Engineer: How does a small binder cover exposed hydrophobic side chains on beta strands while also satisfying the charges and backbone groups around them? That is the problem posed by this site on an archaeal biotin/lipoyl-binding protein.

The target sequence is: MEDIIVRIDGKEHHVKVEETPEGKIKVYAGGEVFEIDQQPGKDLPSLNFGKAGGAVEEGTIVAPLPGVVTAVNVKPGDKVGKGQVLVKIIAMKMENEILAPRDGEVKEVRAKKDANVNKGEVVVVLK

The starting 64-residue minibinder is: SYMSERDYRIASAALVALYPLYAREARENPGSKKAKREFRRFRKIFFKFYRNPRRYYPEILKRQ

Backbone model:
Amino acid sequence: MEDIIVRIDGKEHHVKVEETPEGKIKVYAGGEVFEIDQQPGKDLPSLNFGKAGGAVEEGTIVAPLPGVVTAVNVKPGDKVGKGQVLVKIIAMKMENEILAPRDGEVKEVRAKKDANVNKGEVVVVLK
Amino acid sequence: SYMSERDYRIASAALVALYPLYAREARENPGSKKAKREFRRFRKIFFKFYRNPRRYYPEILKRQ
């Protein structure tokens, strides 16, 4: 575990960081722990990313990697087309658009703007 | 500016971790102009870093 100071816009943030044996980074900030899935030298998103196969069950759409939800473009009851952007997530090196894997109707929206999500966390359910 | 791979990973992870904390402070203090301004400034840096990390990079002060 390493104690560092990160200066952002002239403000100093005291954070603790730890690299796990799995290659993730734990960040301890504000009395909370955030686990960020960042592997050295690997910038490619998962093949599940933006793919219909992101569903654990039919119509369940998950975050393909951890990040911050920066946009939620749908609400329950919306009709969506295949390839329509449902949620945007910004992770370490890229903006990630989570797309509808098929035509459908939004049953539930679990993603919240400005919240963290982890890989595999359900963001939208289609019916 | 120069940025090692390790420094990049740490900076990126720190920004992702701090984002919801800034958002929460602004949300939980709706009468605070300071909290709102700080969140707005943080978001600007966050998005600039995402788009061009070699140009927009949080300063990491090494602990001695």

Analyst: The binder meets the site with two helices and a short C-terminal strand. Every structure and outcome here is a computed prediction, untested by experiment.

Engineer: What happens to binding if we go with Tyr8→Asp in the first helix?

Analyst: It's predicted to stay roughly unchanged, so the starting design remains the incumbent. Tyr8 hydrogen-bonds to the backbone of target Met92 and rests against Lys93, whereas aspartate finds no lasting partner. Those contacts appear dispensable here.

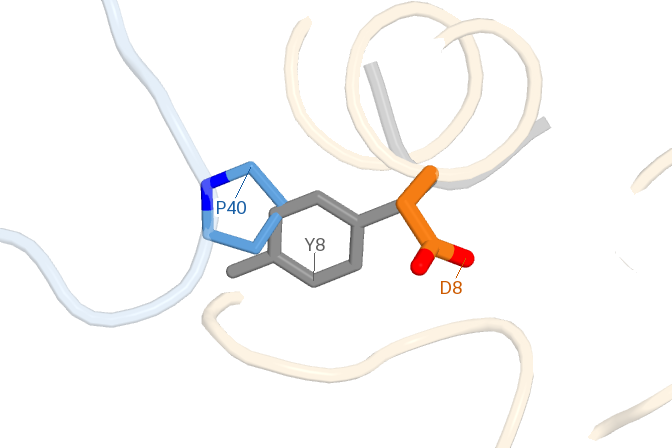
Tyr8→Asp near target Pro40, with the old binder overlaid on the new pose, the old side chain gray, the new one orange and target residues blue. Throughout, dashed lines are the polar contacts of just the one model drawn; only those that persist from model to model count as bonds in the text.

Engineer: Would Val16→Met, in the same helix, hurt how the binder sticks?

Analyst: No, it's predicted to help, and it joins the incumbent. Methionine keeps valine's contact with target Ile36, trades Val68 for Gly67, and adds a backbone hydrogen bond with Asn116. A longer, flexible hydrophobic chain may follow this surface better.

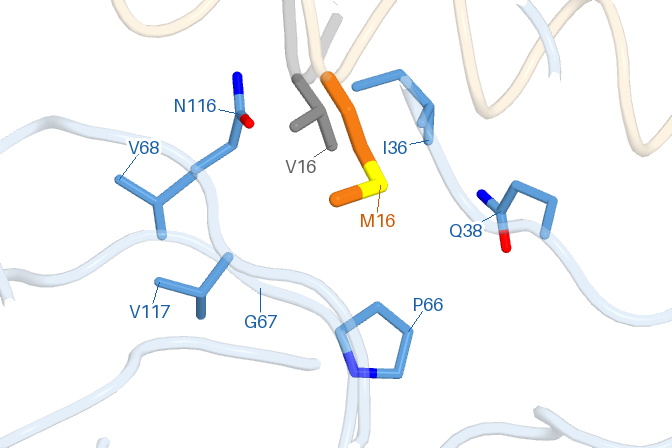
Val16→Met among target Ile36, Gly67, Val68 and Asn116.

Engineer: Do Ala14→Ile, Pro20→Val, Glu38→Asp and Tyr50→Phe, spread over both helices, push affinity up or down?

Analyst: Up, in the predictions, and all four carry forward. Ala14 only grazes the target, while isoleucine nestles against its Ile4, Val6, Val15, Val17 and Val27. Binder position 20 still meets target Phe34, position 38 keeps its salt bridge to target Lys11, and Phe50 reaches target Leu44. Filling the hydrophobic patch is a plausible cause, as is removing a helix proline, but the trial cannot separate them.

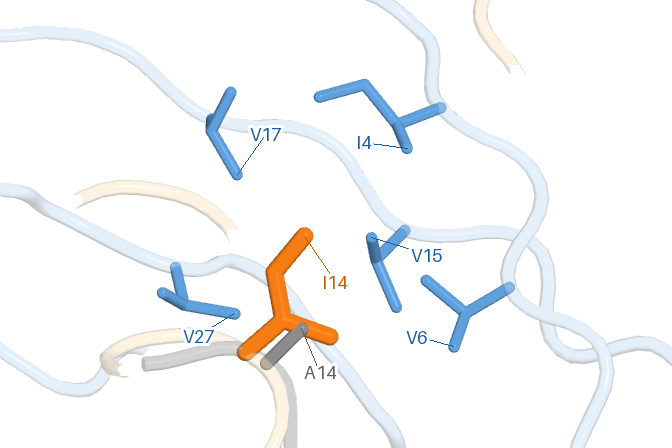
Ala14→Ile with target Ile4, Val6, Val15, Val17 and Val27.

Engineer: What happens with Glu5→Arg and Met16→Arg in the first helix?

Analyst: Nothing really; predicted binding is similar, and the incumbent stays. Position 5 gives up target Pro40, while Arg16 keeps target Ile36 and adds Pro66 and Val68. Binder Arg27 also gains a salt bridge to target Asp114. Arginine's long hydrocarbon stem may stand in for methionine.

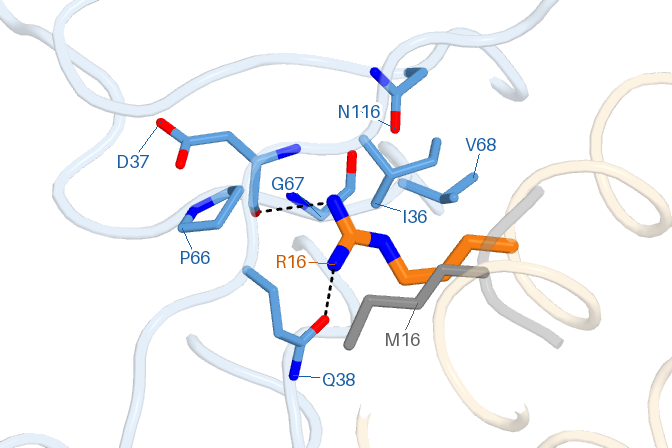
Met16→Arg near target Ile36, Pro66 and Val68.

Engineer: Would Lys36→Arg in the second helix hurt binding?

Analyst: No, no real effect is expected, and lysine stays. Neither side chain makes sustained contact with the target, and the positive charge is conserved.

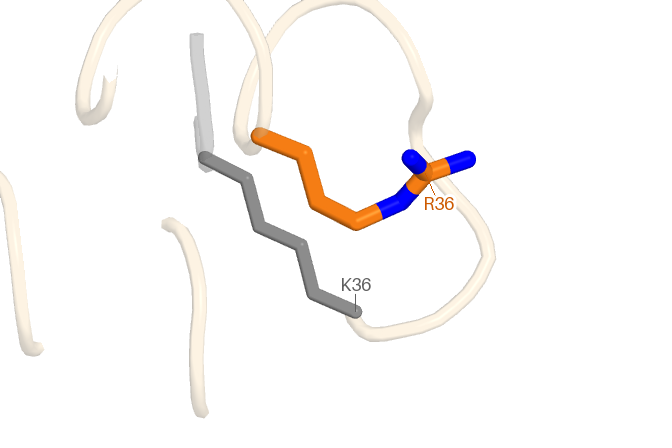
Lys36→Arg, with no target residue near enough to draw.

Engineer: I'd welcome your opinion on which way Phe39→Val, Ile60→Pro, Lys62→Tyr and Gln64→Tyr move affinity.

Analyst: Down, by prediction, so the incumbent holds. In the second helix, position 39 loses target Asp114. In the tail, positions 60 and 62 lose backbone hydrogen bonds to target Arg7 and Ile5, and position 64 leaves Ile5 too. The pose also shifts. Proline lacks a backbone NH and may disrupt strand pairing, though any of these edits could contribute.

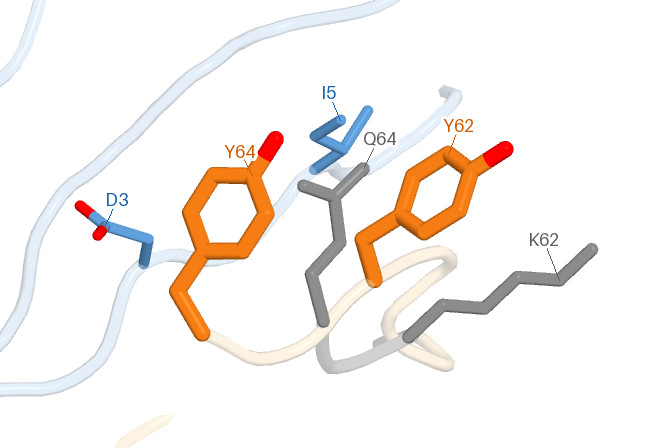
Gln64→Tyr and Lys62→Tyr near target Asp3 and Ile5, with the old binder overlaid on the new pose.

Engineer: What happens if we go with Ala13→Val in the first helix and Gln64→Leu at the terminus?

Analyst: Predicted binding gets much weaker, and neither is kept. Val13 adds target Val27 to alanine's partners, Ile25 and Ile36, while Leu64 keeps target Ile5 and adds Asp3. These added contacts don't explain the drop. A branched side chain may crowd position 13, but that edit isn't isolated.

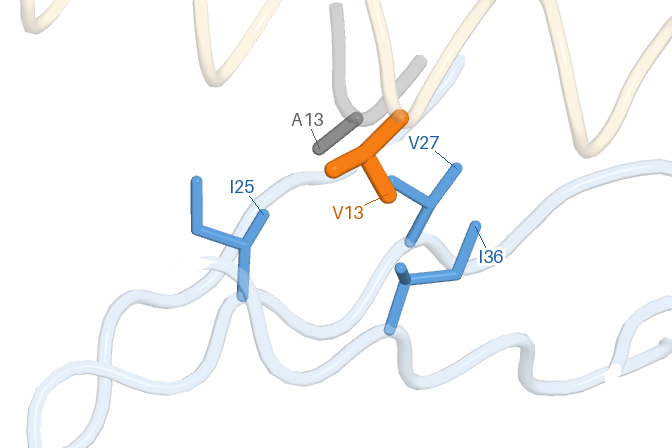
Ala13→Val beside target Ile25, Val27 and Ile36.

Engineer: Would Ala13→Tyr, Val20→Ile, Leu21→Tyr and Phe42→Met hurt the binder's hold?

Analyst: Yes, they're predicted to hurt badly, so the incumbent stands. Beforehand, Ala13 meets target Ile25 and Ile36, Val20 and Leu21 share target Phe34, and Phe42 covers target Ile8. Afterwards the binder cannot be placed reliably, so its new contacts are unknown. Excess bulk on the first helix is one possible cause.

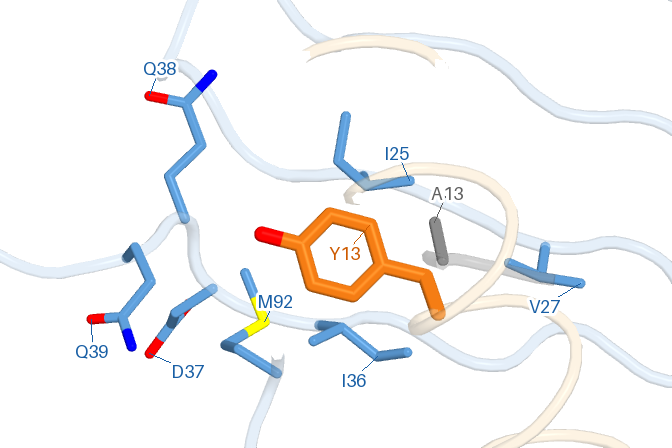
Ala13→Tyr with target Ile25, Val27, Ile36 and Met92.

Engineer: Do Ile14→Trp, Leu15→Phe, Met16→Leu and Gln64→Val send affinity up or down?

Analyst: Down, as modelled, and none is adopted. Trp14 retains target Val6, Val15 and Val27 but loses Ile4 and Val17. Position 15 remains marginal, Leu16 still meets target Ile36, and Val64 lets go of target Ile5. The binder shifts and loses its Ile60 backbone bond to target Arg7. Tryptophan may be too broad for the patch, although the other edits cloud that reading.

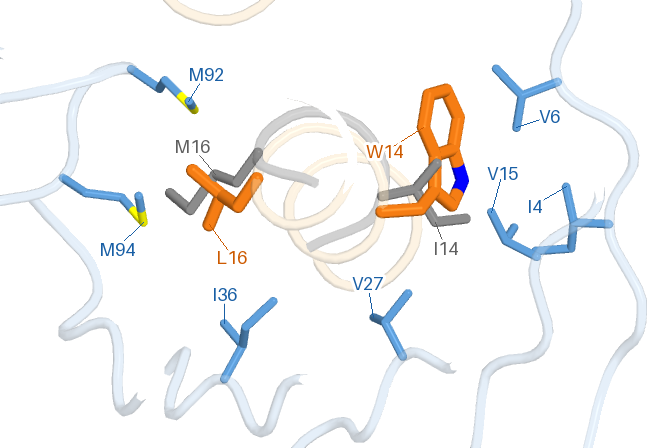
Ile14→Trp and Met16→Leu near target Ile4, Val6, Val15, Val27 and Ile36.

Engineer: What does Ala11→Leu in the first helix do to binding?

Analyst: It improves in the predictions, giving a new incumbent. Alanine has no stable partner, while leucine just brushes target Val6. Target Arg7 switches its backbone bond from binder Ile60 to Glu59, which also forms a salt bridge with it. With so light a direct contact, the benefit may come partly from that rearrangement.

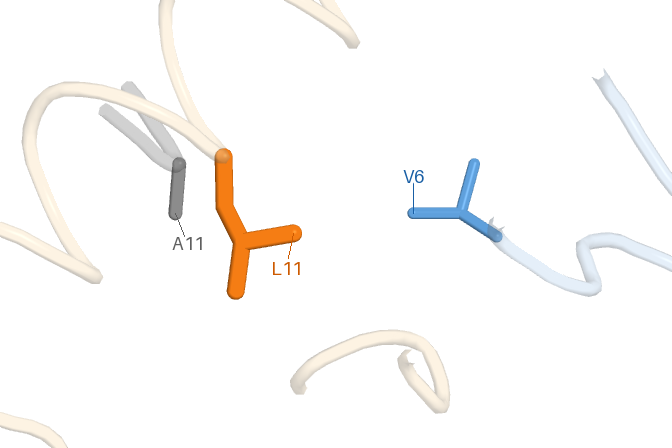
Ala11→Leu beside target Val6.

Engineer: Would Arg6→His, Arg9→Pro, Tyr19→Leu and Ile60→Met hurt how it sticks?

Analyst: Yes, a large loss is predicted, and all are dropped. The arginines lose their salt bridges to target Glu2 and Glu19, and position 9 loses hydrogen bonds to the backbone of target Gly23 and Gln38. Position 19 leaves target Val68 and Asp114 for Met92. Met60 gains a backbone bond to target Arg7 as the pose moves. Lost polar contacts and a proline within the helix could both be costly.

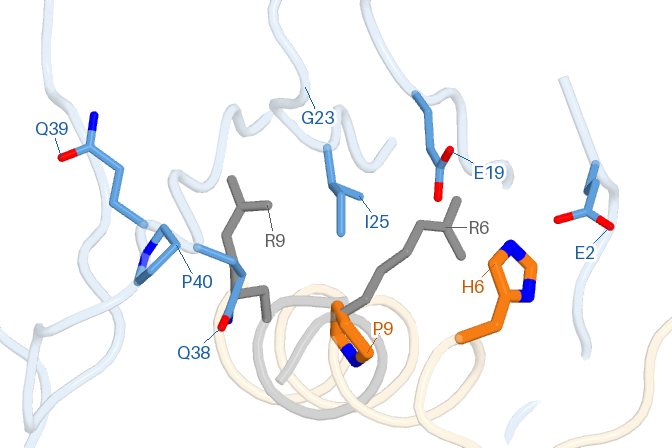
Arg9→Pro and Arg6→His near target Glu2, Glu19, Gly23 and Gln38.

Engineer: Which way do Tyr22→Leu and Arg41→Ala, one in each helix, push affinity?

Analyst: Down, by prediction, leaving the incumbent in place. Position 22 still touches target His13 but loses its hydrogen bond, and position 41 still touches target Asp9 but loses its salt bridge. Binder Tyr19 also parts from target Asp114. The missing polar interactions probably matter, but their shares are unresolved.

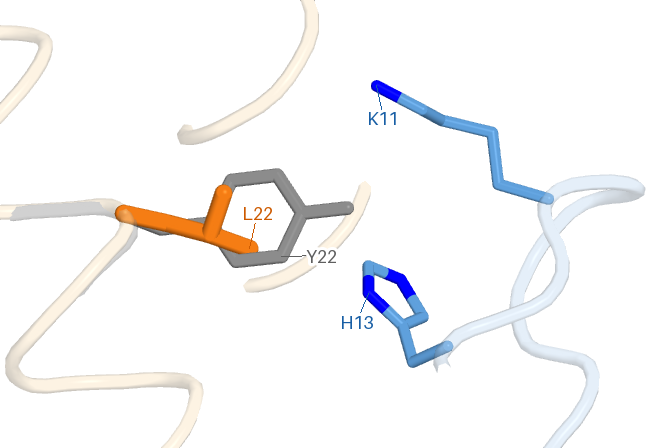
Tyr22→Leu near target Lys11 and His13.

Engineer: What happens with Leu21→Phe and Gln64→His?

Analyst: Modelled binding gets weaker, so neither stays. Leu21, late in the first helix, lies against target Ala29 and Phe34, and phenylalanine holds neither. His64 preserves the terminal backbone bond to target Asp3. That suggests a poorly fitting ring at position 21, without clearing histidine.

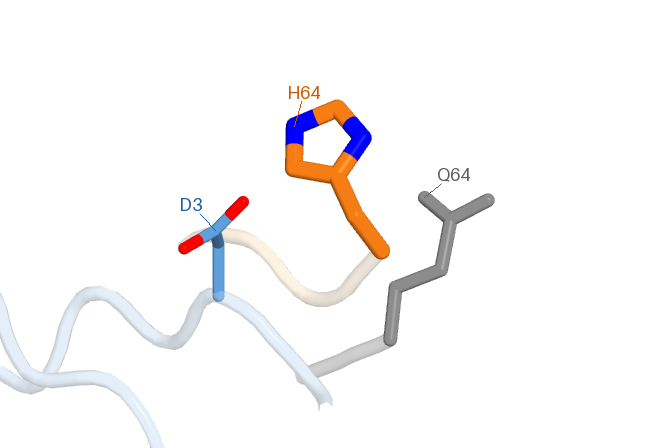
Gln64→His beside target Asp3.

Engineer: Would Arg9→Tyr and Ala13→Trp hurt binding?

Analyst: Yes, severely, according to the predictions, and the incumbent remains. Tyr9 keeps a hydrogen bond to the backbone of target Gln38 but loses the Gly23 bond and the Glu19 salt bridge. Trp13 keeps target Ile36 but leaves Ile25 for Pro66 and Met92, while binder Met16 loses target Ile36. Lost charge pairing and added bulk are both plausible causes.

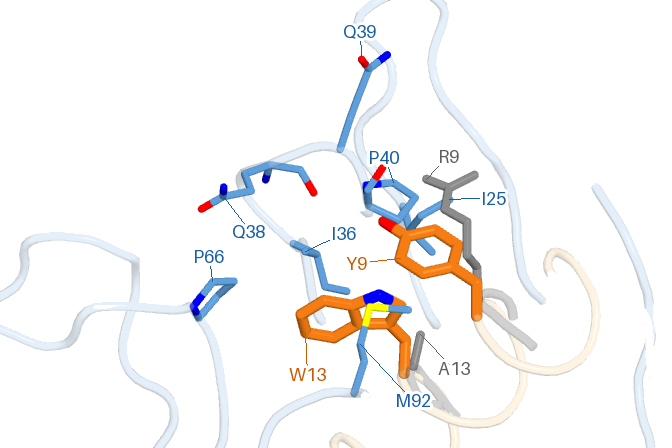
Arg9→Tyr and Ala13→Trp among target Ile25, Ile36, Gln38, Pro66 and Met92.

Engineer: I'd welcome your view on whether Leu11→Met and Tyr22→Lys push affinity up or down.

Analyst: Up, as computed, and both enter the incumbent. Met11 settles against target Val6, which leucine only skims. Lys22 gives up tyrosine's contacts with target His13 and sits near target Lys11, an apparently unfavorable pairing of like charges. Elsewhere, binder Phe50 gains target Lys93, and binder Arg63 gains target Ile4. Better packing may outweigh the repulsion, but neither edit is tried alone.

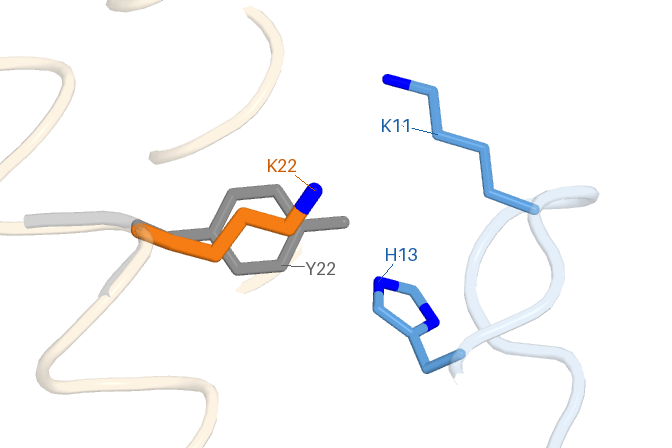
Tyr22→Lys near target Lys11 and His13.

Engineer: What happens if we go with Phe39→Tyr in the second helix?

Analyst: Binding is expected to weaken, so phenylalanine stays. The ring moves from target Asp114 to Met92. Binder Arg9 loses its bond to target Gln38, and binder Tyr19 loses target Val68. The added hydroxyl seems to rearrange contacts well beyond its own position.

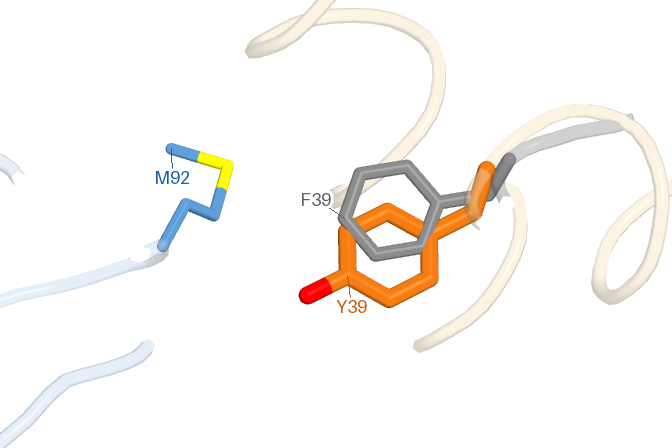
Phe39→Tyr near target Met92, with the old binder overlaid on the new pose.

Engineer: Would Ala13→Pro hurt how the binder sticks?

Analyst: Yes, it's predicted to hurt greatly, and alanine stays. Proline keeps target Ile25 and Ile36 and adds Gln38. However, binder Arg9 loses its bonds to the backbone of target Gly23 and Gln38, and binder Arg6 loses a salt bridge to target Glu19. Proline may distort the helix. Since the trials containing valine, tyrosine or tryptophan here also fare far worse, space is probably tight too.

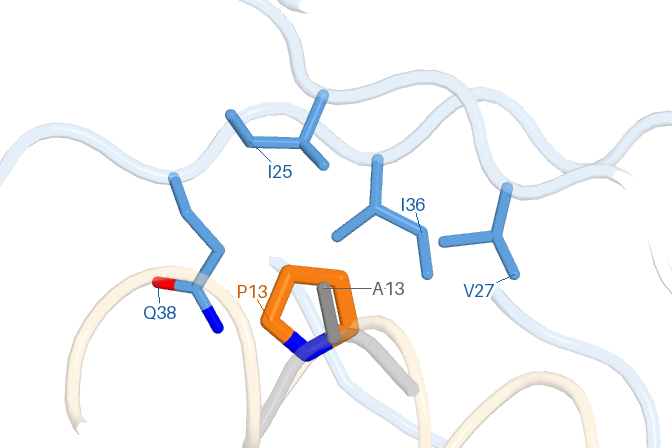
Ala13→Pro among target Ile25, Val27, Ile36 and Gln38.

Engineer: Which design comes out best overall?

Analyst: The incumbent carrying Ala11→Met, Ala14→Ile, Val16→Met, Pro20→Val, Tyr22→Lys, Glu38→Asp and Tyr50→Phe. It is predicted to bind far better than the start, with a confidently modelled interface.

Its sequence is: SYMSERDYRIMSAILMALYVLKAREARENPGSKKAKRDFRRFRKIFFKFFRNPRRYYPEILKRQ

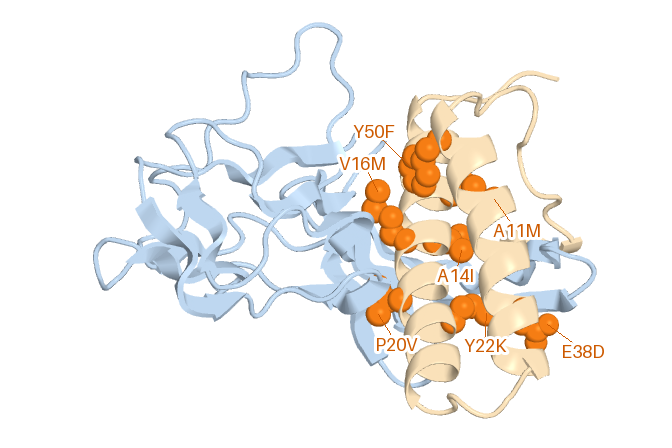
The final complex, with the target pale blue, the binder pale orange and side chains that differ from the start as orange spheres.

Engineer: So what does this target want from a binder?

Analyst: The predictions favor a first helix with carefully sized hydrophobic side chains. That means small Ala13 against target Ile25 and Ile36, branched Ile14 against target Ile4, Val15 and Val17, and Val20 and Leu21 against target Phe34. Flexible Met11 and Met16 reach target Val6 and Ile36, respectively. Among the final substitutions, only Met16 is supported by a single edit.

They also favor polar anchors around that core: binder Arg6 and Arg9 at target Glu2 and Glu19, binder Tyr19 at target Asp114, and binder Arg41 at target Asp9. The tail pairs its backbone with target Asp3, Ile5 and Arg7.

They disfavor proline at binder position 13 and tyrosine at 39. With less certainty, because the edits come in groups, they argue against other enlargements at 13, aromatic rings at 14 or 21, removing the anchoring arginines, and disturbing the tail's strand pairing.